Interviewer: How does a nanobody grip a site that mixes acidic and basic helical surfaces with hydrophobic side chains and a strand edge? That is the problem posed by this RelE/ParE family toxin, from a Haloarcula type II toxin-antitoxin system.

The target is: MADVLLAESATDELASFQPDIEQRIRDKLKQAGENPDHYLERLQGRETFKLKIGREYRAEIDWDKNEPVLRVLRIGHRDGFYDS

The starting nanobody is: EVQVVESGGGLVQPGGSLRLSCAASGFQSSGDKWIVAWYRQAPGNQHERVAIILRSGRTIYRDSVKGRFTISRDNAKNTGYLQMNSLKSEDTAVYYCATLIVRGLRVDGLEDYWGQGTQVTVSS

Computed backbone of the complex, before any changes:
């Protein structure tokens, strides 16, 4: 079980969503902390991981498997999530 | 102990203005770590978010209030504000200040604090 930490910019992103979406994202992040290997997918070409949150949302997560910590770097809608 | 207190509600004519205040206390704020939102609830409706000012200072408004309402924050006073201009009868509601405080950058340390609400009535 890993602690889930938010970068300050990810906190703003989370707060910007409507309350029901915000709660869904919080719940999925906690779930990912309970079983990171199940939920996190390595991003090709990056040192970070992707978490799918429903069909429309994604989080990018810095996870060093030697530490019980997930660091949420950003949260957003899947469309354009990896565009510059 | 964290406390959130709204003020500034009242009765106003259509086209009039009100300024709501949200005083937050009981936590150490650097101004960069708290987020302020205003919600409202009319009888028979669910709460709806009217405006939010994020930690970065970025603001987001409900479409129905854009151009009429302005959210702001005075970090030195730990106080948020909602300036409401050009008020309409459909703006009648109880307005609530909600404050999100992030403790220790942890998802399980996100705490929402709500005031008790202040009534805004727009009537001829």
């Amino acid at each position: 079980m890993a602690d889930v930490l938010l970068a300050e910019s990810a906190t703003d992103e989370l707060a910007s969503f409507q309350p029901d979406i915000e709660q869904r994202i919080r719940d999925k992040l906690k779930q990912a902390g309970e079983n990171p290997d199940h939920y996190l997918e390595r991003l090709q070409g990056r040192e970070t991981f992707k978490l799918k949150i429903g069909r429309e949302y994604r989080a990018e997560i810095d996870w060093d498997k030697n530490e019980p910590v997930l660091r949420v770097l950003r949260i957003g809608h899947r469309d354009g999530f990896y565009d510059s | 102990e964290v406390q959130v207190v709204e003020s500034g509600g009242g009765l106003v004519q259509p086209g009039g203005s009100l300024r709501l205040s949200c005083a937050a206390s009981g936590f150490q704020s650097s101004g960069d770590k708290w987020i302020v939102a205003w919600y409202r609830q009319a009888p028979g409706n669910q709460h709806e978010r009217v405006a939010i000012i994020l930690r970065s200072g970025r603001t987001i408004y409900r479409d129905s209030v854009k151009g009429r309402f302005t959210i702001s924050r005075d970090n030195a006073k730990n106080t948020g504000y909602l300036q409401m201009n050009s008020l309409k009868s459909e703006d009648t509601a109880v307005y609530y200040c909600a404050t999100l405080i992030v403790r220790g950058l942890r998802v399980d340390g996100l705490e929402d604090y709500w005031g008790q609400g202040t009534q805004v009535t727009v009537s001829s």

Designer: All structures and outcomes here come from comparing computed interfaces, not from measurement. Each mutant is judged against the parent, the best design so far. Numbering is sequential along each chain, and residues are the binder's unless I assign them to the target.

Interviewer: What does I52T/L105E do?

Designer: It underperforms in silico. I52 in CDR2 rests against target A15, and L105 in CDR3 pairs its backbone with target L6. Both polar replacements only graze those partners, and either could be responsible.

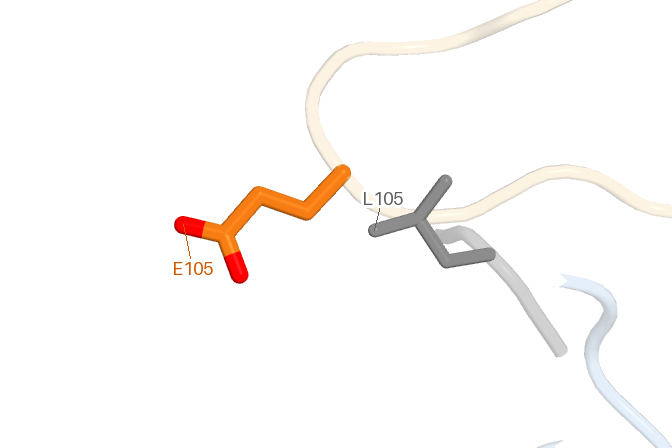
L105E, with the old binder overlaid on the new pose, the old side chain gray and the new orange; target residues, otherwise blue, are too distant to draw. Each close-up shows one of several predicted models, with close polar atoms joined by dashes; the description keeps to bonds found in a majority of the models.

Interviewer: And L105F/R106Y?

Designer: Computed binding goes down. F105 keeps the backbone pairing, and Y106 still lies against target D3 and L5, but the salt bridge to D3 disappears. The lost charge may matter, though the two effects aren't separated.

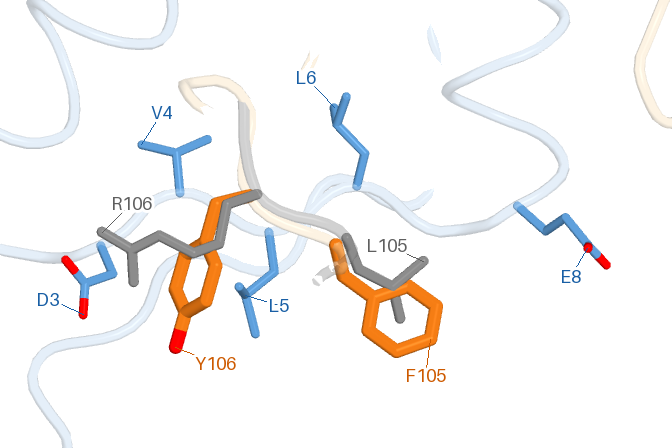
L105F/R106Y with target D3, V4, L5, L6 and E8.

Interviewer: What about L54N in CDR2?

Designer: It is predicted to weaken binding greatly. L54 lies across target D12, A15 and S16, whereas the mutant has no reliable pose. This helical patch may need a nonpolar cover.

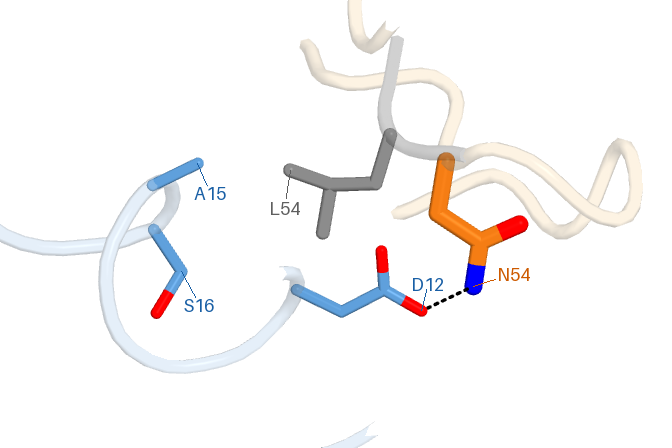
L54N with target D12, A15 and S16.

Interviewer: How does V107Y/L110Y fare in CDR3?

Designer: It is expected to be a weaker binder. Position 107 loses its backbone hydrogen bond to target V4 and moves onto target L5, A7, R71 and L73. Y110 keeps target L6 and R26 and adds V4. Two rings may be too bulky for the original arrangement.

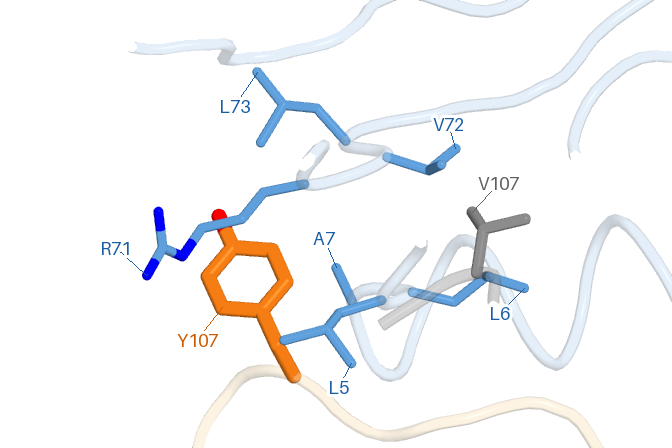
V107Y, with the old binder overlaid on the new pose, near target L5, A7, R71 and L73.

Interviewer: And L110D?

Designer: Computed binding drops sharply. L110 contacts target L6 and R26, but the mutant can't be placed with confidence. Aspartate could in principle pair with that arginine, so I infer that nonpolar contact matters more here.

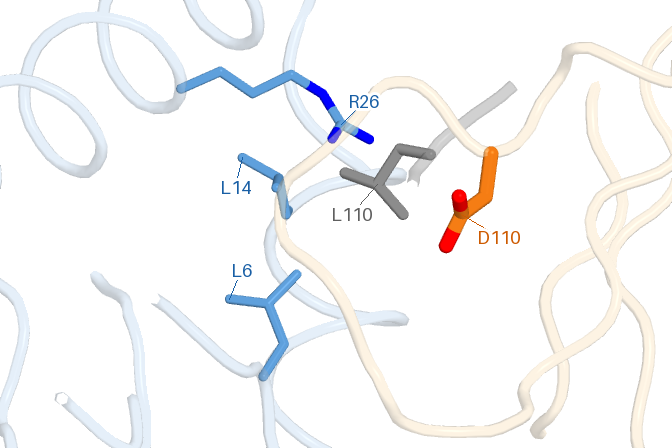
L110D with target L6, L14 and R26.

Interviewer: What happens with K33S/R55N?

Designer: It outperforms in silico and becomes the parent. In CDR1, K33 has no steady partner, while S33 brushes target T11, which V102 now contacts too. N55 gives up salt bridges to target E8 and D12 but hydrogen-bonds to both, and L54 loses some packing. Removing lysine may ease the approach to the helix, but neither mutation is isolated.

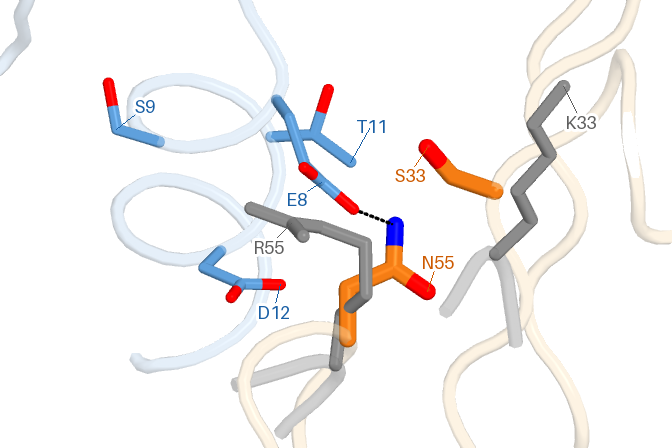
K33S/R55N with target E8, S9, T11 and D12.

Interviewer: What about I35Y/I52Y?

Designer: That pair is predicted to diminish binding severely. Both isoleucines meet target A15. Y35 adds hydrogen bonds to target T11 and D12, and Y52 shifts to target S16, but N55 and S56 lose their bonds to D12. The rings plausibly displace CDR2.

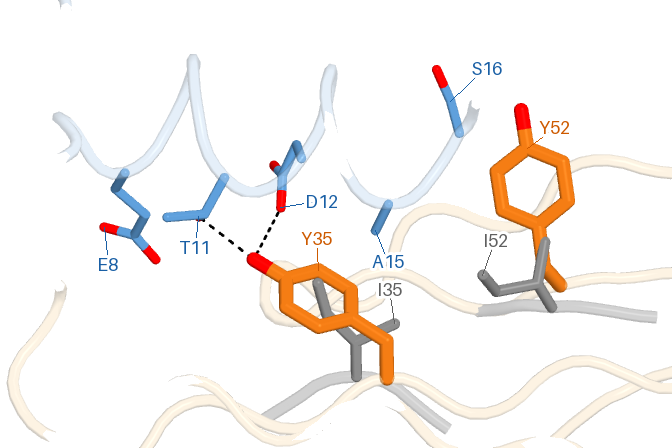
I35Y/I52Y with target E8, T11, D12, A15 and S16.

Interviewer: And I60L/L105I?

Designer: It underperforms the parent in silico. Position 60 still only skims target S16, while I105 keeps the backbone pairing and adds contact with target L5. These contacts don't explain the decline.

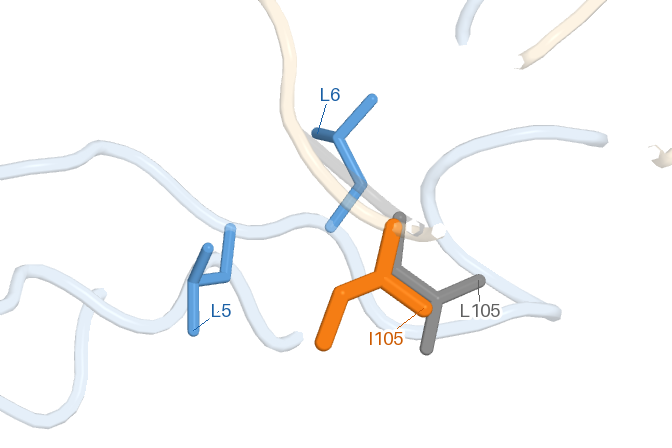
L105I with target L5 and L6.

Interviewer: What does N55Q/S56Y do?

Designer: It is predicted to weaken binding. S56 holds target D12 through both backbone and side chain. Y56 turns to target E8 instead, and Q55 lets go of E8. A small hydroxyl side chain seems better suited to the aspartate, though both mutations may contribute.

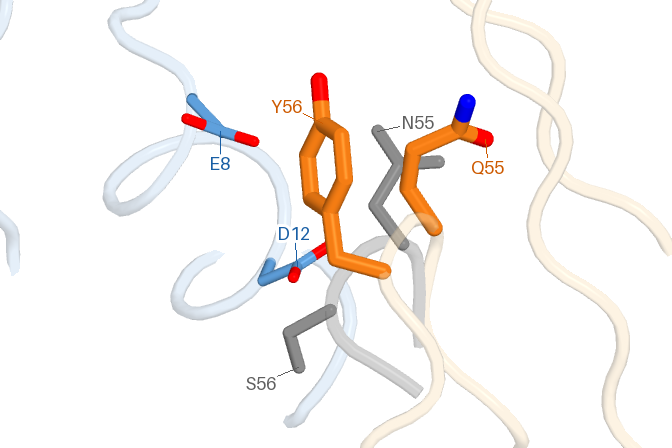
N55Q/S56Y with target E8 and D12.

Interviewer: And V107Y by itself?

Designer: Computed binding falls. In this parent, V107 nestles among target V4, L6, L29 and K30. Tyrosine keeps the backbone pairing and hydrogen-bonds to the backbone of target R26, but loses L6. This largely hydrophobic patch may prefer an aliphatic shape.

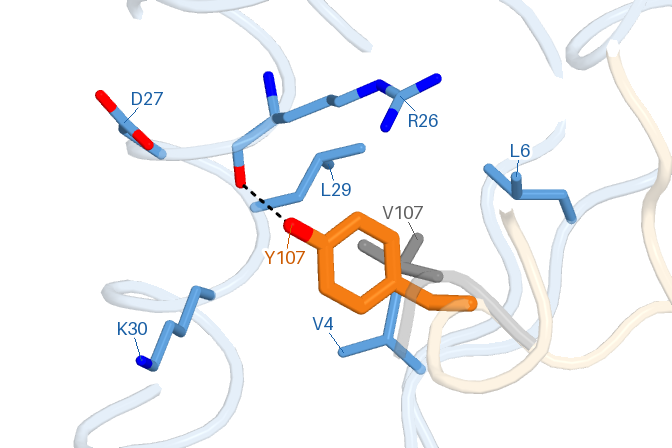
V107Y with target V4, L6, R26, L29 and K30.

Interviewer: How about I35Q in CDR1?

Designer: It is predicted to boost binding greatly, and it is carried forward. Glutamine preserves the contact with target A15. Meanwhile S33 gains a hydrogen bond to target T11 and L54 regains A15, although N55 loses its bond to target E8 and L110 leaves target L6. An unbranched, polar side chain may help its neighbours settle against the helix.

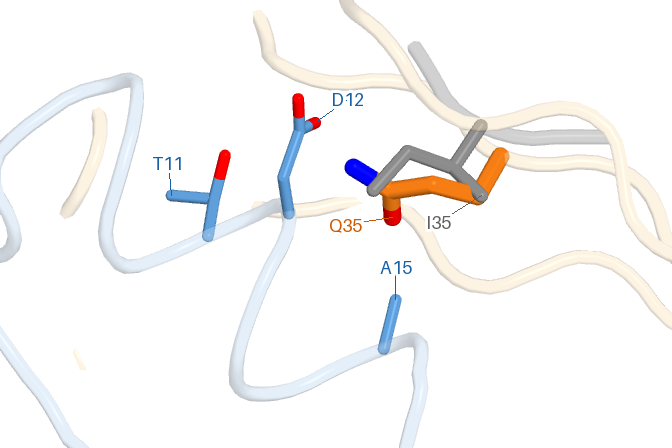
I35Q with target T11, D12 and A15.

Interviewer: What does the CDR3 charge reversal D112K do?

Designer: The mutant is expected to be a weaker binder. D112 forms a salt bridge with target R26 while sitting near the like-charged target E22. Lysine bridges to E22 instead, which apparently doesn't repay the loss of the arginine.

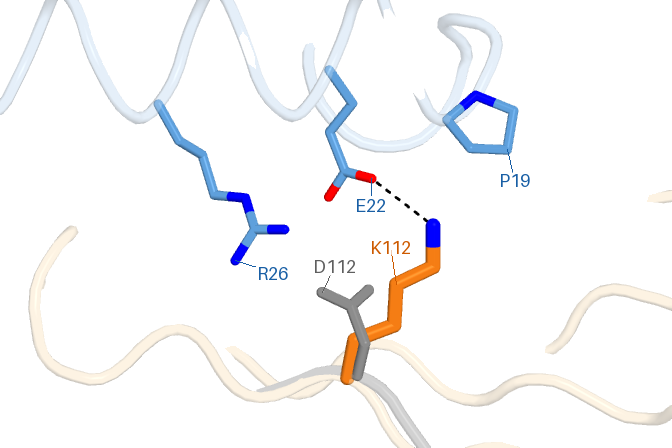
D112K with target P19, E22 and R26.

Interviewer: And V107L?

Designer: Computed binding goes up, making this the parent. Leucine retains valine's contacts and also reaches target R26, so its extra carbon probably fills the patch better. Elsewhere, Q35 gains hydrogen bonds to target T11 and D12.

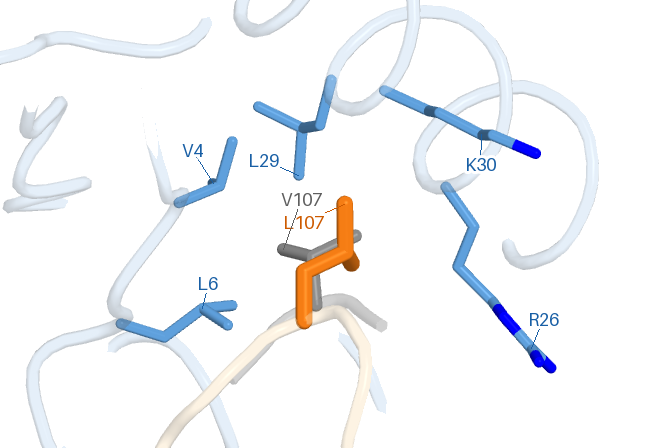
V107L with target V4, L6, R26, L29 and K30.

Interviewer: What about L54R/L107V?

Designer: It underperforms badly in silico. The parent's L54 leans on target D12, but no dependable pose emerges to show what arginine does. Returning to valine undoes a predicted gain, so I can't assign the whole loss to R54.

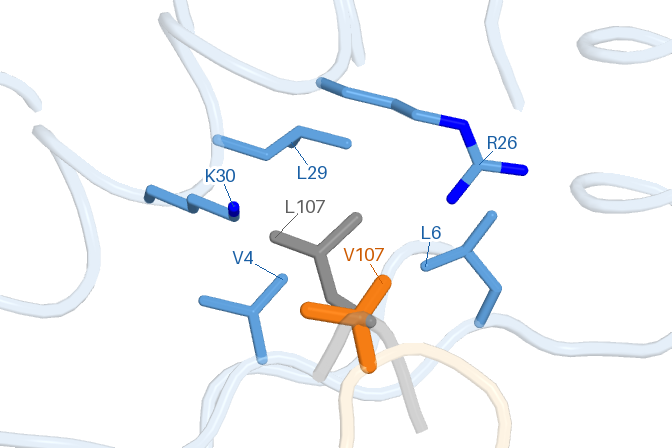
L107V with target V4, L6, R26, L29 and K30.

Interviewer: And L54F?

Designer: It is predicted to diminish binding. Phenylalanine spreads beyond target D12 to A15 and S16, yet Q35 and the S56 backbone lose their hydrogen bonds to that aspartate. The extra bulk seems to disturb the polar network.

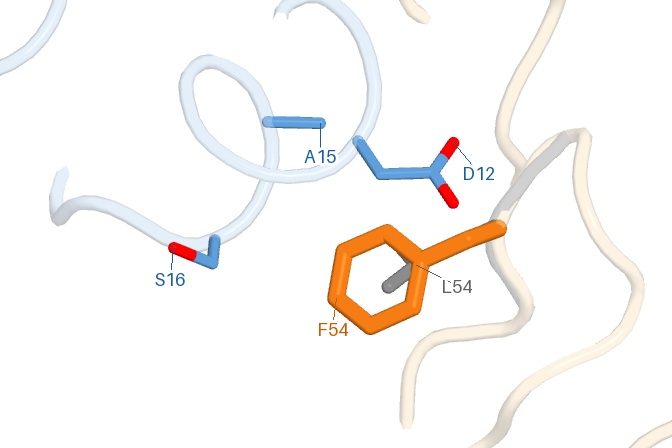
L54F with target D12, A15 and S16.

Interviewer: How does L100R/L110I fare?

Designer: This CDR3 pair is predicted to strengthen binding, and both mutations stay. Position 100 trades contact with target A15 for a salt bridge to target E22, despite the nearby positive charge of target R26. I110 still rests on R26, and D112 is no longer close to E22. Better charge pairing is plausible, but the individual contributions are unknown.

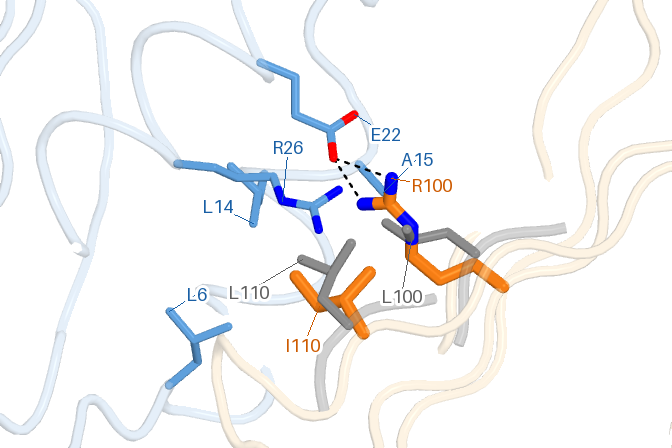
L100R/L110I with target L6, L14, A15, E22 and R26.

Interviewer: And L105F alone?

Designer: Computed binding goes down. Phenylalanine keeps the backbone bond to target L6 and adds packing against target L6, E8 and T11, so the contacts offer no clear reason.

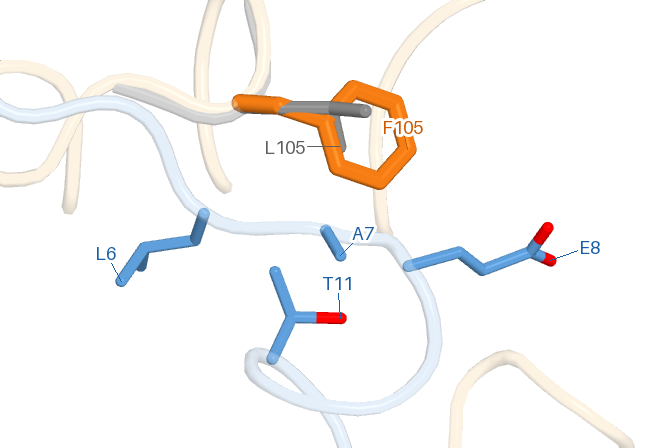
L105F with target L6, A7, E8 and T11.

Interviewer: Which design comes out best overall?

Designer: The one carrying K33S/I35Q/R55N/L100R/V107L/L110I. It is expected to be a far stronger binder than the start, and its interface is predicted with confidence.

Its sequence is: EVQVVESGGGLVQPGGSLRLSCAASGFQSSGDSWQVAWYRQAPGNQHERVAIILNSGRTIYRDSVKGRFTISRDNAKNTGYLQMNSLKSEDTAVYYCATRIVRGLRLDGIEDYWGQGTQVTVSS

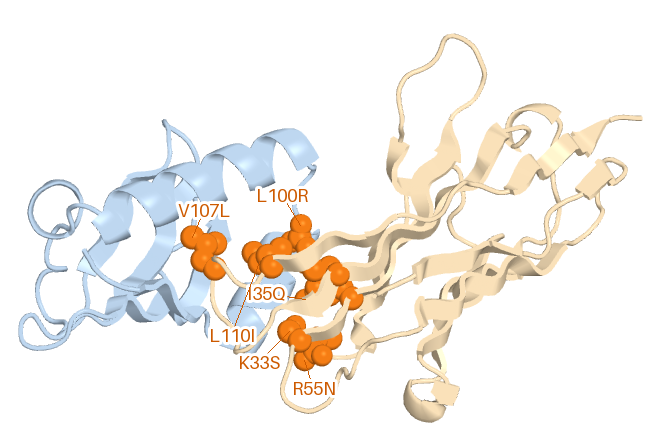
The final complex, with the target pale blue, the binder pale orange and side chains that differ from the start as orange spheres.

Interviewer: So what does this target want from a binder?

Designer: The predictions favor compact or flexible polar side chains along the helix bearing target E8, T11 and D12, where S33, Q35, N55 and S56 supply hydrogen bonds. Beside them, aliphatic I52, L54 and I60 cover target A15, D12 and S16. From the framework, R49 bonds to the target backbone at A15 through F17, and Y39 meets target P19, though neither is varied here.

In CDR3, they favor backbone pairing from 105 and 107 to target L6 and V4, with leucine at both positions and an aliphatic residue at 110. The preferred charges are complementary, with R100 facing target E22 and D112 facing target R26.

They disfavor asparagine, and possibly arginine, at 54, aspartate at 110 and lysine at 112. Every mutant that introduces an aromatic ring also underperforms in silico, even when it adds contacts, so fit appears to count for more than bulk.